How does an antibody grip a helix that mixes greasy leucines with small serines and charged glutamates? It has to cover the hydrocarbon while giving any polar group it buries a substitute for water. That is the problem posed by this site on HypA, a bacterial hydrogenase maturation factor.

Here is the target: MHELALIESLVESVEAGVGGQRVAAVRLEVGRLTAVDPGALQFCFELCVAGTCLEGARLEIREVPGRALCRHCGAEVDVEATSALCPCGAAELQVISGEELRLKEVEVA

And here is our starting antibody Fv: VH: EVQLVESGGGLVQPGGSLRLSCAASGFDILYIPIHWVRQAPGKGLEWVGAINVVFEIINYADSVKGRFTISADTSKNTAYLQMNSLRAEDTAVYYCARGGGFGIGYFLAYWGQGTLVTVSS VL: DIQMTQSPSSLSASVGDRVTITCRASQVIGNKLAWYQQKPGKAPKLLIYAASNLQSGVPSRFSGSGSGTDFTLTISSLQPEDFATYYCQQRFGLPFTFGQGTKVEIK

Co-folded model of the target and the binder:
Amino acid sequence: MHELALIESLVESVEAGVGGQRVAAVRLEVGRLTAVDPGALQFCFELCVAGTCLEGARLEIREVPGRALCRHCGAEVDVEATSALCPCGAAELQVISGEELRLKEVEVA
Amino acid sequence: EVQLVESGGGLVQPGGSLRLSCAASGFDILYIPIHWVRQAPGKGLEWVGAINVVFEIINYADSVKGRFTISADTSKNTAYLQMNSLRAEDTAVYYCARGGGFGIGYFLAYWGQGTLVTVSS
Amino acid sequence: DIQMTQSPSSLSASVGDRVTITCRASQVIGNKLAWYQQKPGKAPKLLIYAASNLQSGVPSRFSGSGSGTDFTLTISSLQPEDFATYYCQQRFGLPFTFGQGTKVEIK
Repeated sequence: MHELALIESLVESVEAGVGGQRVAAVRLEVGRLTAVDPGALQFCFELCVAGTCLEGARLEIREVPGRALCRHCGAEVDVEATSALCPCGAAELQVISGEELRLKEVEVA
Repeated sequence: EVQLVESGGGLVQPGGSLRLSCAASGFDILYIPIHWVRQAPGKGLEWVGAINVVFEIINYADSVKGRFTISADTSKNTAYLQMNSLRAEDTAVYYCARGGGFGIGYFLAYWGQGTLVTVSS
Repeated sequence: DIQMTQSPSSLSASVGDRVTITCRASQVIGNKLAWYQQKPGKAPKLLIYAASNLQSGVPSRFSGSGSGTDFTLTISSLQPEDFATYYCQQRFGLPFTFGQGTKVEIK
């Protein structure tokens, strides 16, 4: 249901911003370190756009991989969760990508 | 239960500044847009602006664009309206509001009780 | 901007009367229209959303109709607690403009 609230707010803001123009696509970036499921976003989008100027639009989601900089050894490492450890054993990682939730583009038809 | 409480209103001179707060509870303002609506004494309702925090979308009415700034602090679950270069015509009760969701959509189902801003010398 | 014009600006009616308030948009807005009730000293209260849907907790004597540019709020049998000012608002496009209001007074 988290994803439903996100999509409802997205559709509201996009529809208002385009002033009734038909929307062909909406493009998001969603980080893998977020609790947000892209598949759930797609499903919720299809439900929420019915009867709006976004009806029939594509929701295009770019997943952004999790990466962090280790504060101990300076390596850039892939991370699957915010509690990950560096291969060097350190726990002090600075997340540098993967926490994005961003509207990138709205394409009008 | 959803609640919105405005604060920060008061008397201010023309050209002055004032910051209003909209403290939200029962929902997370990160995910649900907050709207500002004002009403001058004895007059109708005027939409002022809105913030969608998660998607970083902020919109303003032309009457306030360039003078007012909407922001939010998600750690305090609070939206703000920074009003600069205030004019007598900005005198109003300021409300914050949010949509109803789930079929009601973005029609403003929840309102605070408002805070009065008076711009007078 | 989409201008919303309400008619009448005010009216007086007796308890039990059928009251009709109209709202016209300056362009087609589909069903993206809400009606609010506001009593003195209070925040507005949502009555009708998406032109015709009754908000939870609103008495069934209130109804909304219309689509496109012309919308109507009807109170089928006016009650003493219904004297208030009524506003329409469009949500079709920014800025989300309100009508100028209709004041309903009880005779």

Every structure and outcome we discuss is a computed prediction, not a laboratory measurement. Numbering runs sequentially along each chain, with no antibody scheme. I call the binder's residues heavy-chain or light-chain; all others are the target's.

Consider first heavy-chain N52M and F55M. The asparagine hydrogen-bonds to Ser13 and the Ser9 backbone, while the phenylalanine rests on Leu10 and Leu103. Relative to the start, our working design, predicted affinity is lowered. No reliable pose emerges, though lost hydrogen bonds and a lost ring could both contribute.

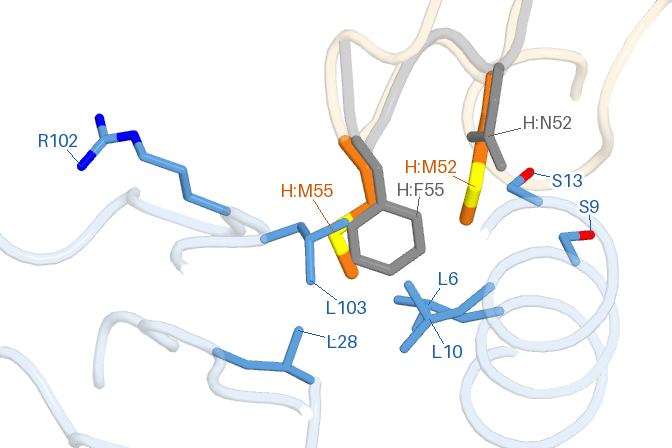
Heavy-chain N52M and F55M near Ser9, Leu10, Ser13 and Leu103, with old side chains gray, new ones orange and target residues blue. Throughout, dashed lines are the polar contacts of just the one model drawn; the description keeps to bonds found in a majority of the models.

The next step combines heavy-chain Y31H and I57A with light-chain F96W. The tyrosine meets Leu6 and Ser9, the isoleucine Ser13, and the phenylalanine Ala16. Here, modelled binding suffers badly. The complex is too uncertain to single out a cause.

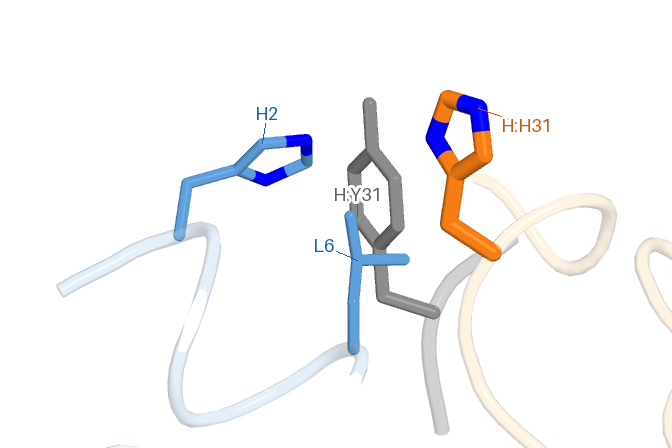
Heavy-chain Y31H beside His2 and Leu6.

Heavy-chain Y106P and light-chain F92Q remove rings lying against Glu12 and Gly20, respectively. The pair is predicted to be roughly neutral for binding, and is not kept. Proline still covers Glu12, while glutamine grazes Glu15, Gly19 and Gly20, so neither ring seems indispensable here.

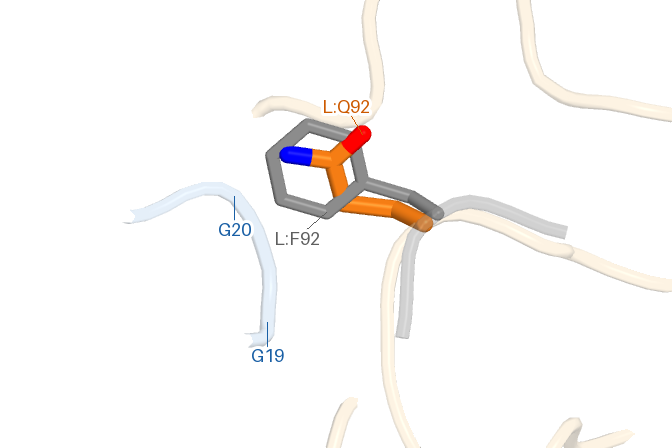
Light-chain F92Q beside Gly19 and Gly20.

Now take heavy-chain N52D, G99A and Y106F. The asparagine bonds to Ser9 and Ser13, the glycine has no steady contact, and the tyrosine lies on Glu12. Carrying these replacements, the binder is expected to bind far better, and it becomes the working design. Aspartate hydrogen-bonds to both serines, alanine brushes Glu12, and phenylalanine spreads across Glu8, Val11 and Glu12. A carboxylate accepts hydrogen bonds well, and a ring without its hydroxyl may settle closer, but we cannot divide the credit.

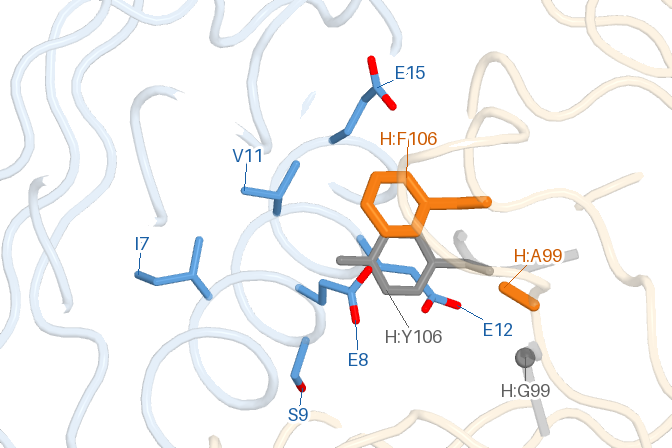
Heavy-chain Y106F and G99A near Glu8, Val11 and Glu12.

Heavy-chain Y31K and G101S replace a tyrosine now touching His2, Ala5 and Leu6, and a glycine skimming Glu8. Against the target, this variant is predicted to perform far worse than the working design. Neither newcomer holds a contact, and heavy-chain His35 loses its hydrogen bond to Glu12, suggesting a shifted grip.

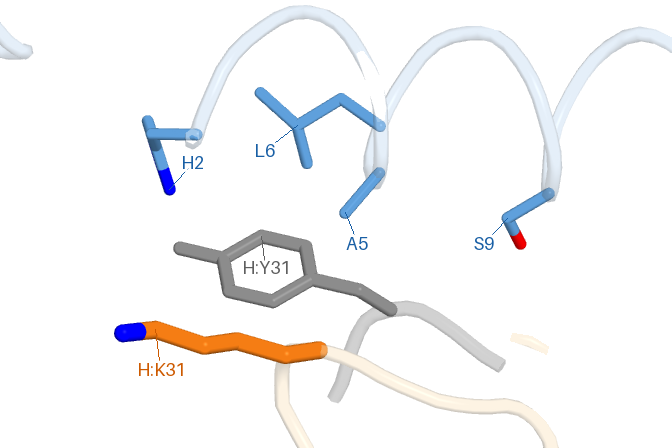
Heavy-chain Y31K near His2, Ala5 and Leu6.

Consider heavy-chain H35D with light-chain F92S and L94I. The histidine bonds to Glu12, the phenylalanine covers Gly19 and Gly20, and the leucine meets Ala16. Computed affinity is sharply lowered. Without a dependable structure, repulsion between the aspartate and Glu12 is only a guess.

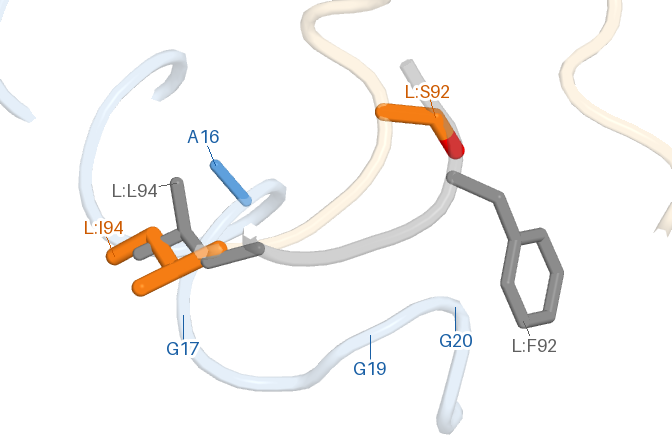
Light-chain F92S and L94I near Ala16, Gly19 and Gly20.

Heavy-chain D52L and light-chain F96Y change the serines' partner and a ring on Ala16. With this pair, predicted binding suffers greatly. Tyrosine keeps the Ala16 contact, whereas leucine merely leans on Ser9, so the missing serine hydrogen bonds are the likelier cost.

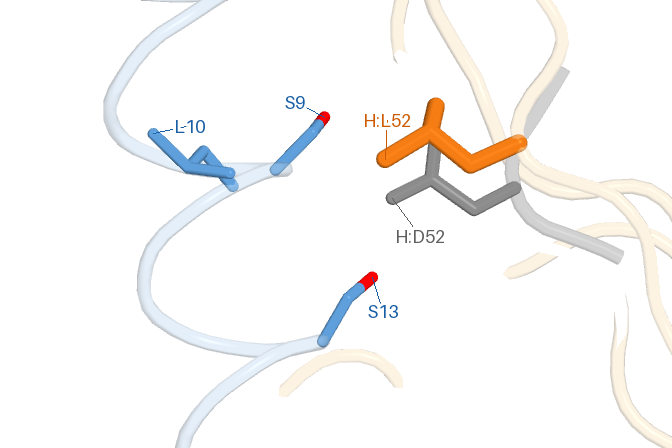
Heavy-chain D52L beside Ser9, Leu10 and Ser13.

Heavy-chain Y31L and light-chain L94S exchange the tyrosine on His2, Ala5 and Leu6 and the leucine on Ala16. The step is computed to be strongly unfavorable. Both smaller side chains scarcely reach the target, and hydrogen bonds to Glu8 and the Glu12 backbone vanish elsewhere. The packing probably loosens at both ends of the helix.

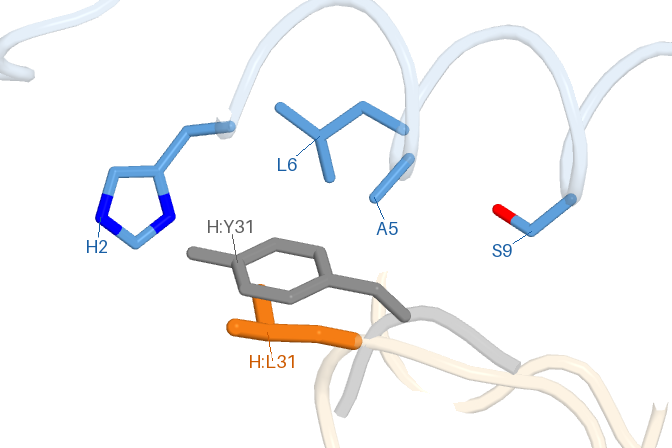
Heavy-chain Y31L near Ala5, Leu6 and Ser9.

Next come heavy-chain F55Y and I57A with light-chain F92E. In order, the old residues cover Ser9, Leu10 and Leu103; graze Ser13 and Leu103; and lie over Gly19 and Gly20. So altered, the binder is expected to bind far worse. Its placement is unresolved, but a hydroxyl among leucines could be costly.

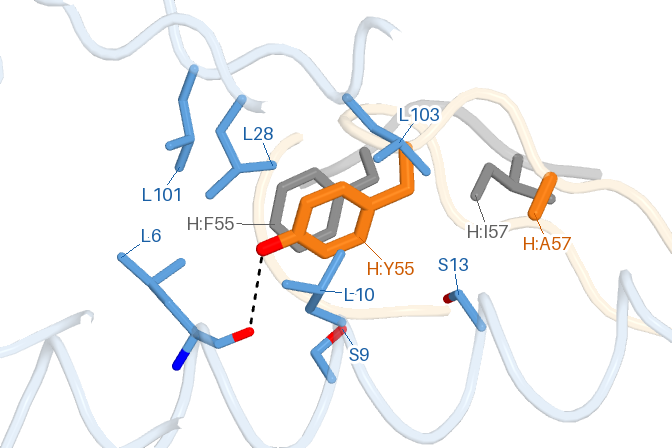
Heavy-chain F55Y and I57A near Leu10, Ser13 and Leu103.

Heavy-chain F102N replaces a residue that sits against Glu8, Leu47 and Cys48 and bonds to Glu8 through its own backbone; light-chain F92N replaces the ring over Gly19 and Gly20. In the prediction, this variant performs far worse. No trustworthy pose results, though asparagine plausibly offers too little nonpolar surface.

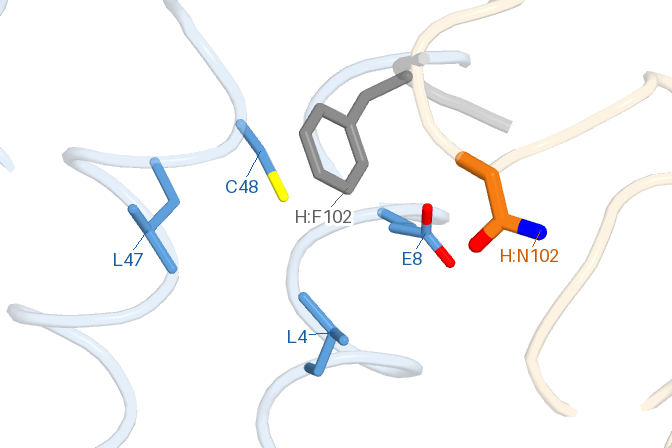
Heavy-chain F102N, laid onto the earlier design's pose, near Leu4, Glu8, Leu47 and Cys48.

Consider heavy-chain Y31E and light-chain R91L. The tyrosine covers His2, Ala5 and Leu6, while the arginine forms a salt bridge with Glu15 and bonds to the Glu12 backbone. Modelled affinity falls steeply. The new glutamate holds only His2, and leucine finds no steady partner. Lost packing and lost charge pairing may both matter.

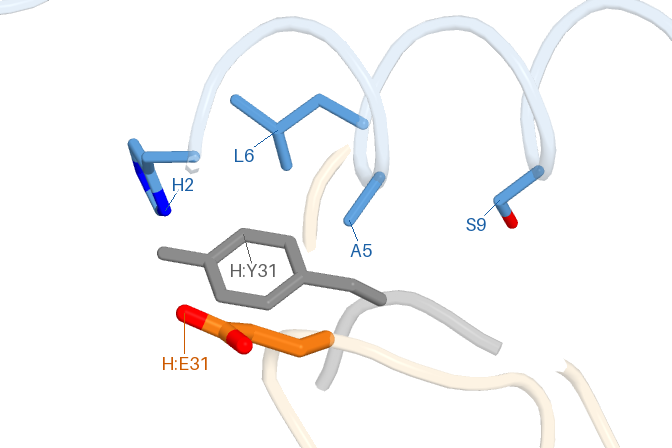
Heavy-chain Y31E near His2, Ala5 and Leu6.

Heavy-chain I32T changes a residue without steady target contact, and light-chain F92Y the ring on Gly19 and Gly20. Here, predicted binding improves, and both replacements join the working design. Threonine lightly touches Ser9, and tyrosine covers the same glycines. These modest differences do not really explain the gain.

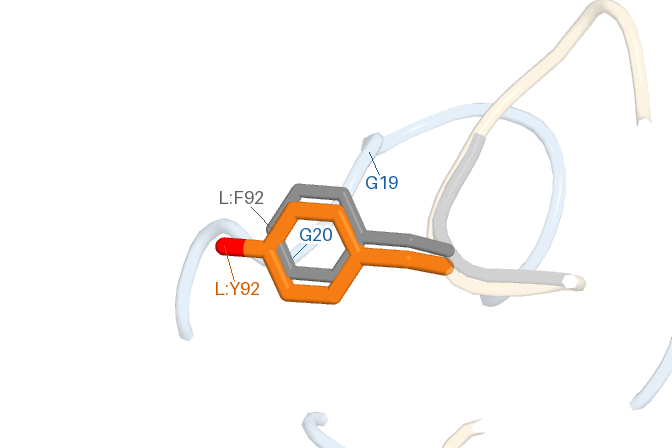
Light-chain F92Y beside Gly19 and Gly20.

Heavy-chain Y31R and F55V replace one ring on Ala5 and Leu6, and another now amid Leu6, Ser9, Leu10, Arg102 and Leu103. The pair is predicted to be highly unfavorable. We have no convincing complex, but valine is probably too short to span that patch.

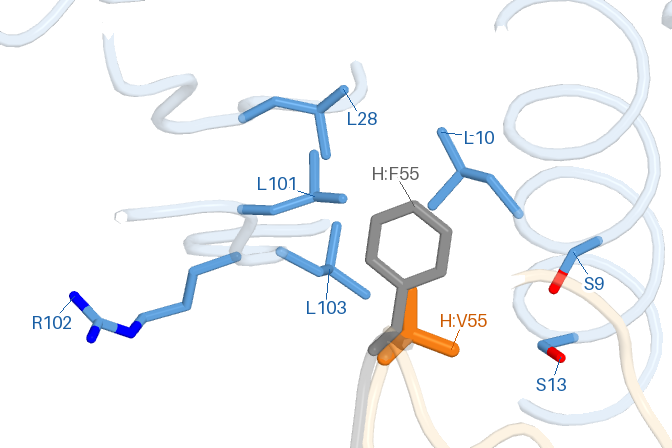
Heavy-chain F55V near Ser9, Leu10, Arg102 and Leu103.

With heavy-chain T32V and F106M, we exchange the threonine near Ser9 and the ring across Glu8, Val11 and Glu12. Carrying both, the binder is computed to bind far worse. Valine makes no lasting contact, methionine keeps only Glu12, and heavy-chain His35 loses its hydrogen bond. Thinner coverage of the helix may be responsible.

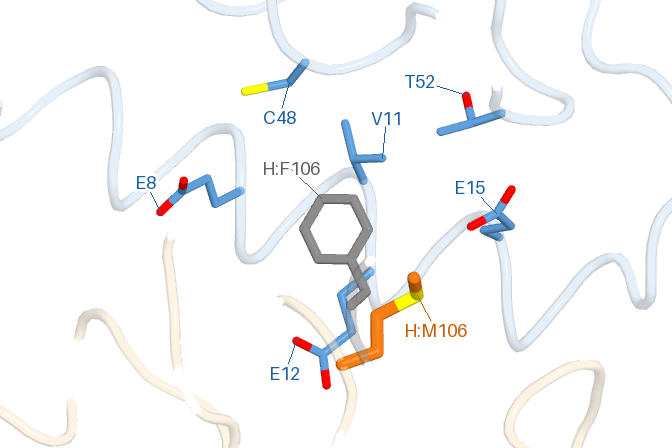
Heavy-chain F106M near Glu8, Val11 and Glu12.

Now heavy-chain Y31G and F106V accompany light-chain G93S. The tyrosine meets Ala5 and Leu6, the phenylalanine spans Glu8, Val11 and Glu12, and the glycine skims Ala16 and Gly19. Predicted performance is far below the working design's. The pose is uncertain, but removing both rings presumably leaves gaps.

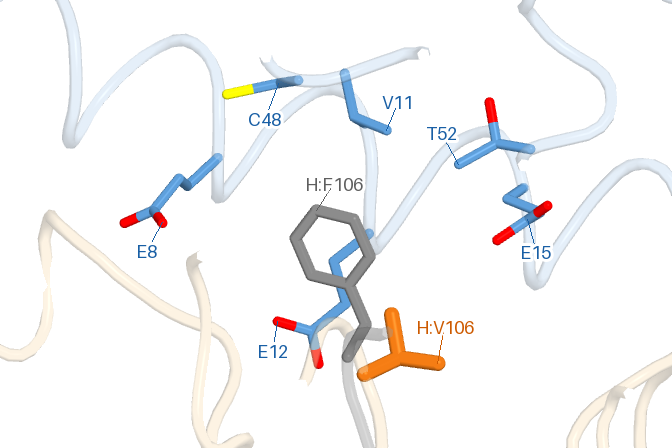
Heavy-chain F106V, laid onto the earlier design's pose, near Glu8, Val11 and Glu12.

Consider heavy-chain Y31W, at the ring on Ala5 and Leu6, and light-chain F96Y, at the ring on Ala16. Expected affinity is about unchanged, so the working design stays. Tryptophan also reaches His2 and Leu101, and tyrosine retains Ala16. Large aromatics apparently substitute for each other here, though the added contacts bring no net gain.

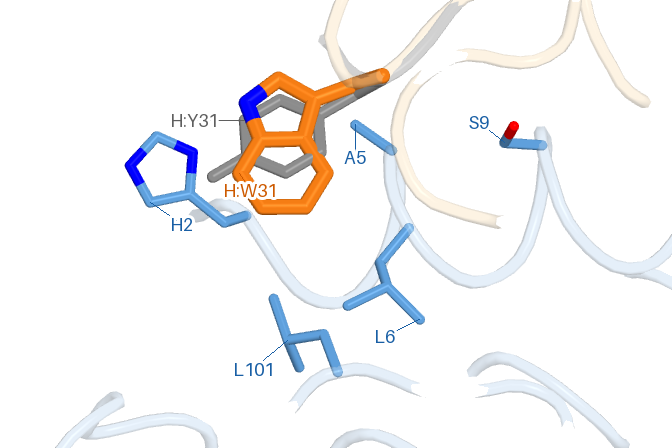
Heavy-chain Y31W near His2, Ala5, Leu6 and Leu101.

The best design overall carries heavy-chain I32T, N52D, G99A and Y106F with light-chain F92Y, and is predicted to bind far better than the start, through a confidently modelled interface.

Its sequence is: VH: EVQLVESGGGLVQPGGSLRLSCAASGFDILYTPIHWVRQAPGKGLEWVGAIDVVFEIINYADSVKGRFTISADTSKNTAYLQMNSLRAEDTAVYYCARAGGFGIGFFLAYWGQGTLVTVSS VL: DIQMTQSPSSLSASVGDRVTITCRASQVIGNKLAWYQQKPGKAPKLLIYAASNLQSGVPSRFSGSGSGTDFTLTISSLQPEDFATYYCQQRYGLPFTFGQGTKVEIK

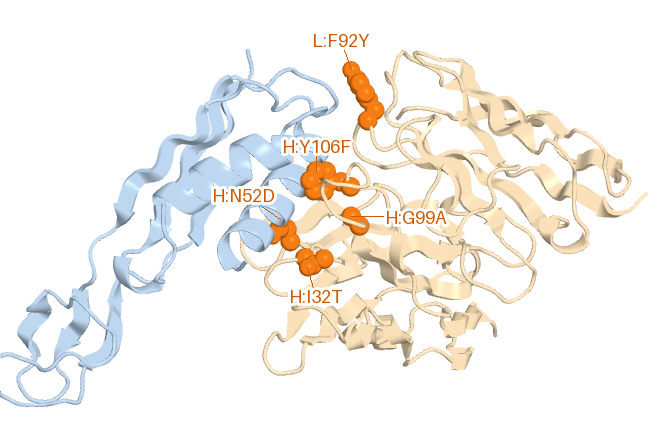
The final complex, target pale blue and binder pale orange, with side chains that differ from the start as orange spheres.

So what does this target want? Because the replacements came in groups, each position's preference is an inference. For packing, the predictions favor heavy-chain aromatics: tyrosine or tryptophan at 31 over Ala5 and Leu6, and phenylalanine at 55 against Leu10 and Leu103, at 102 against Leu4, Leu47 and Cys48, and at 106 across Glu8, Val11 and Glu12. Light-chain Tyr92 covers the target's glycine loop, while light-chain Leu94 and Phe96 meet Ala16.

For the polar groups, they favor matched partners: heavy-chain Asp52 for Ser9 and Ser13, heavy-chain His35 for Glu12, and light-chain Lys32 and Arg91 for Glu15. They argue against making heavy-chain 52 or light-chain 91 greasy, facing Glu12 with an acid, or trading the final design's heavy-chain rings for small, flexible or charged side chains.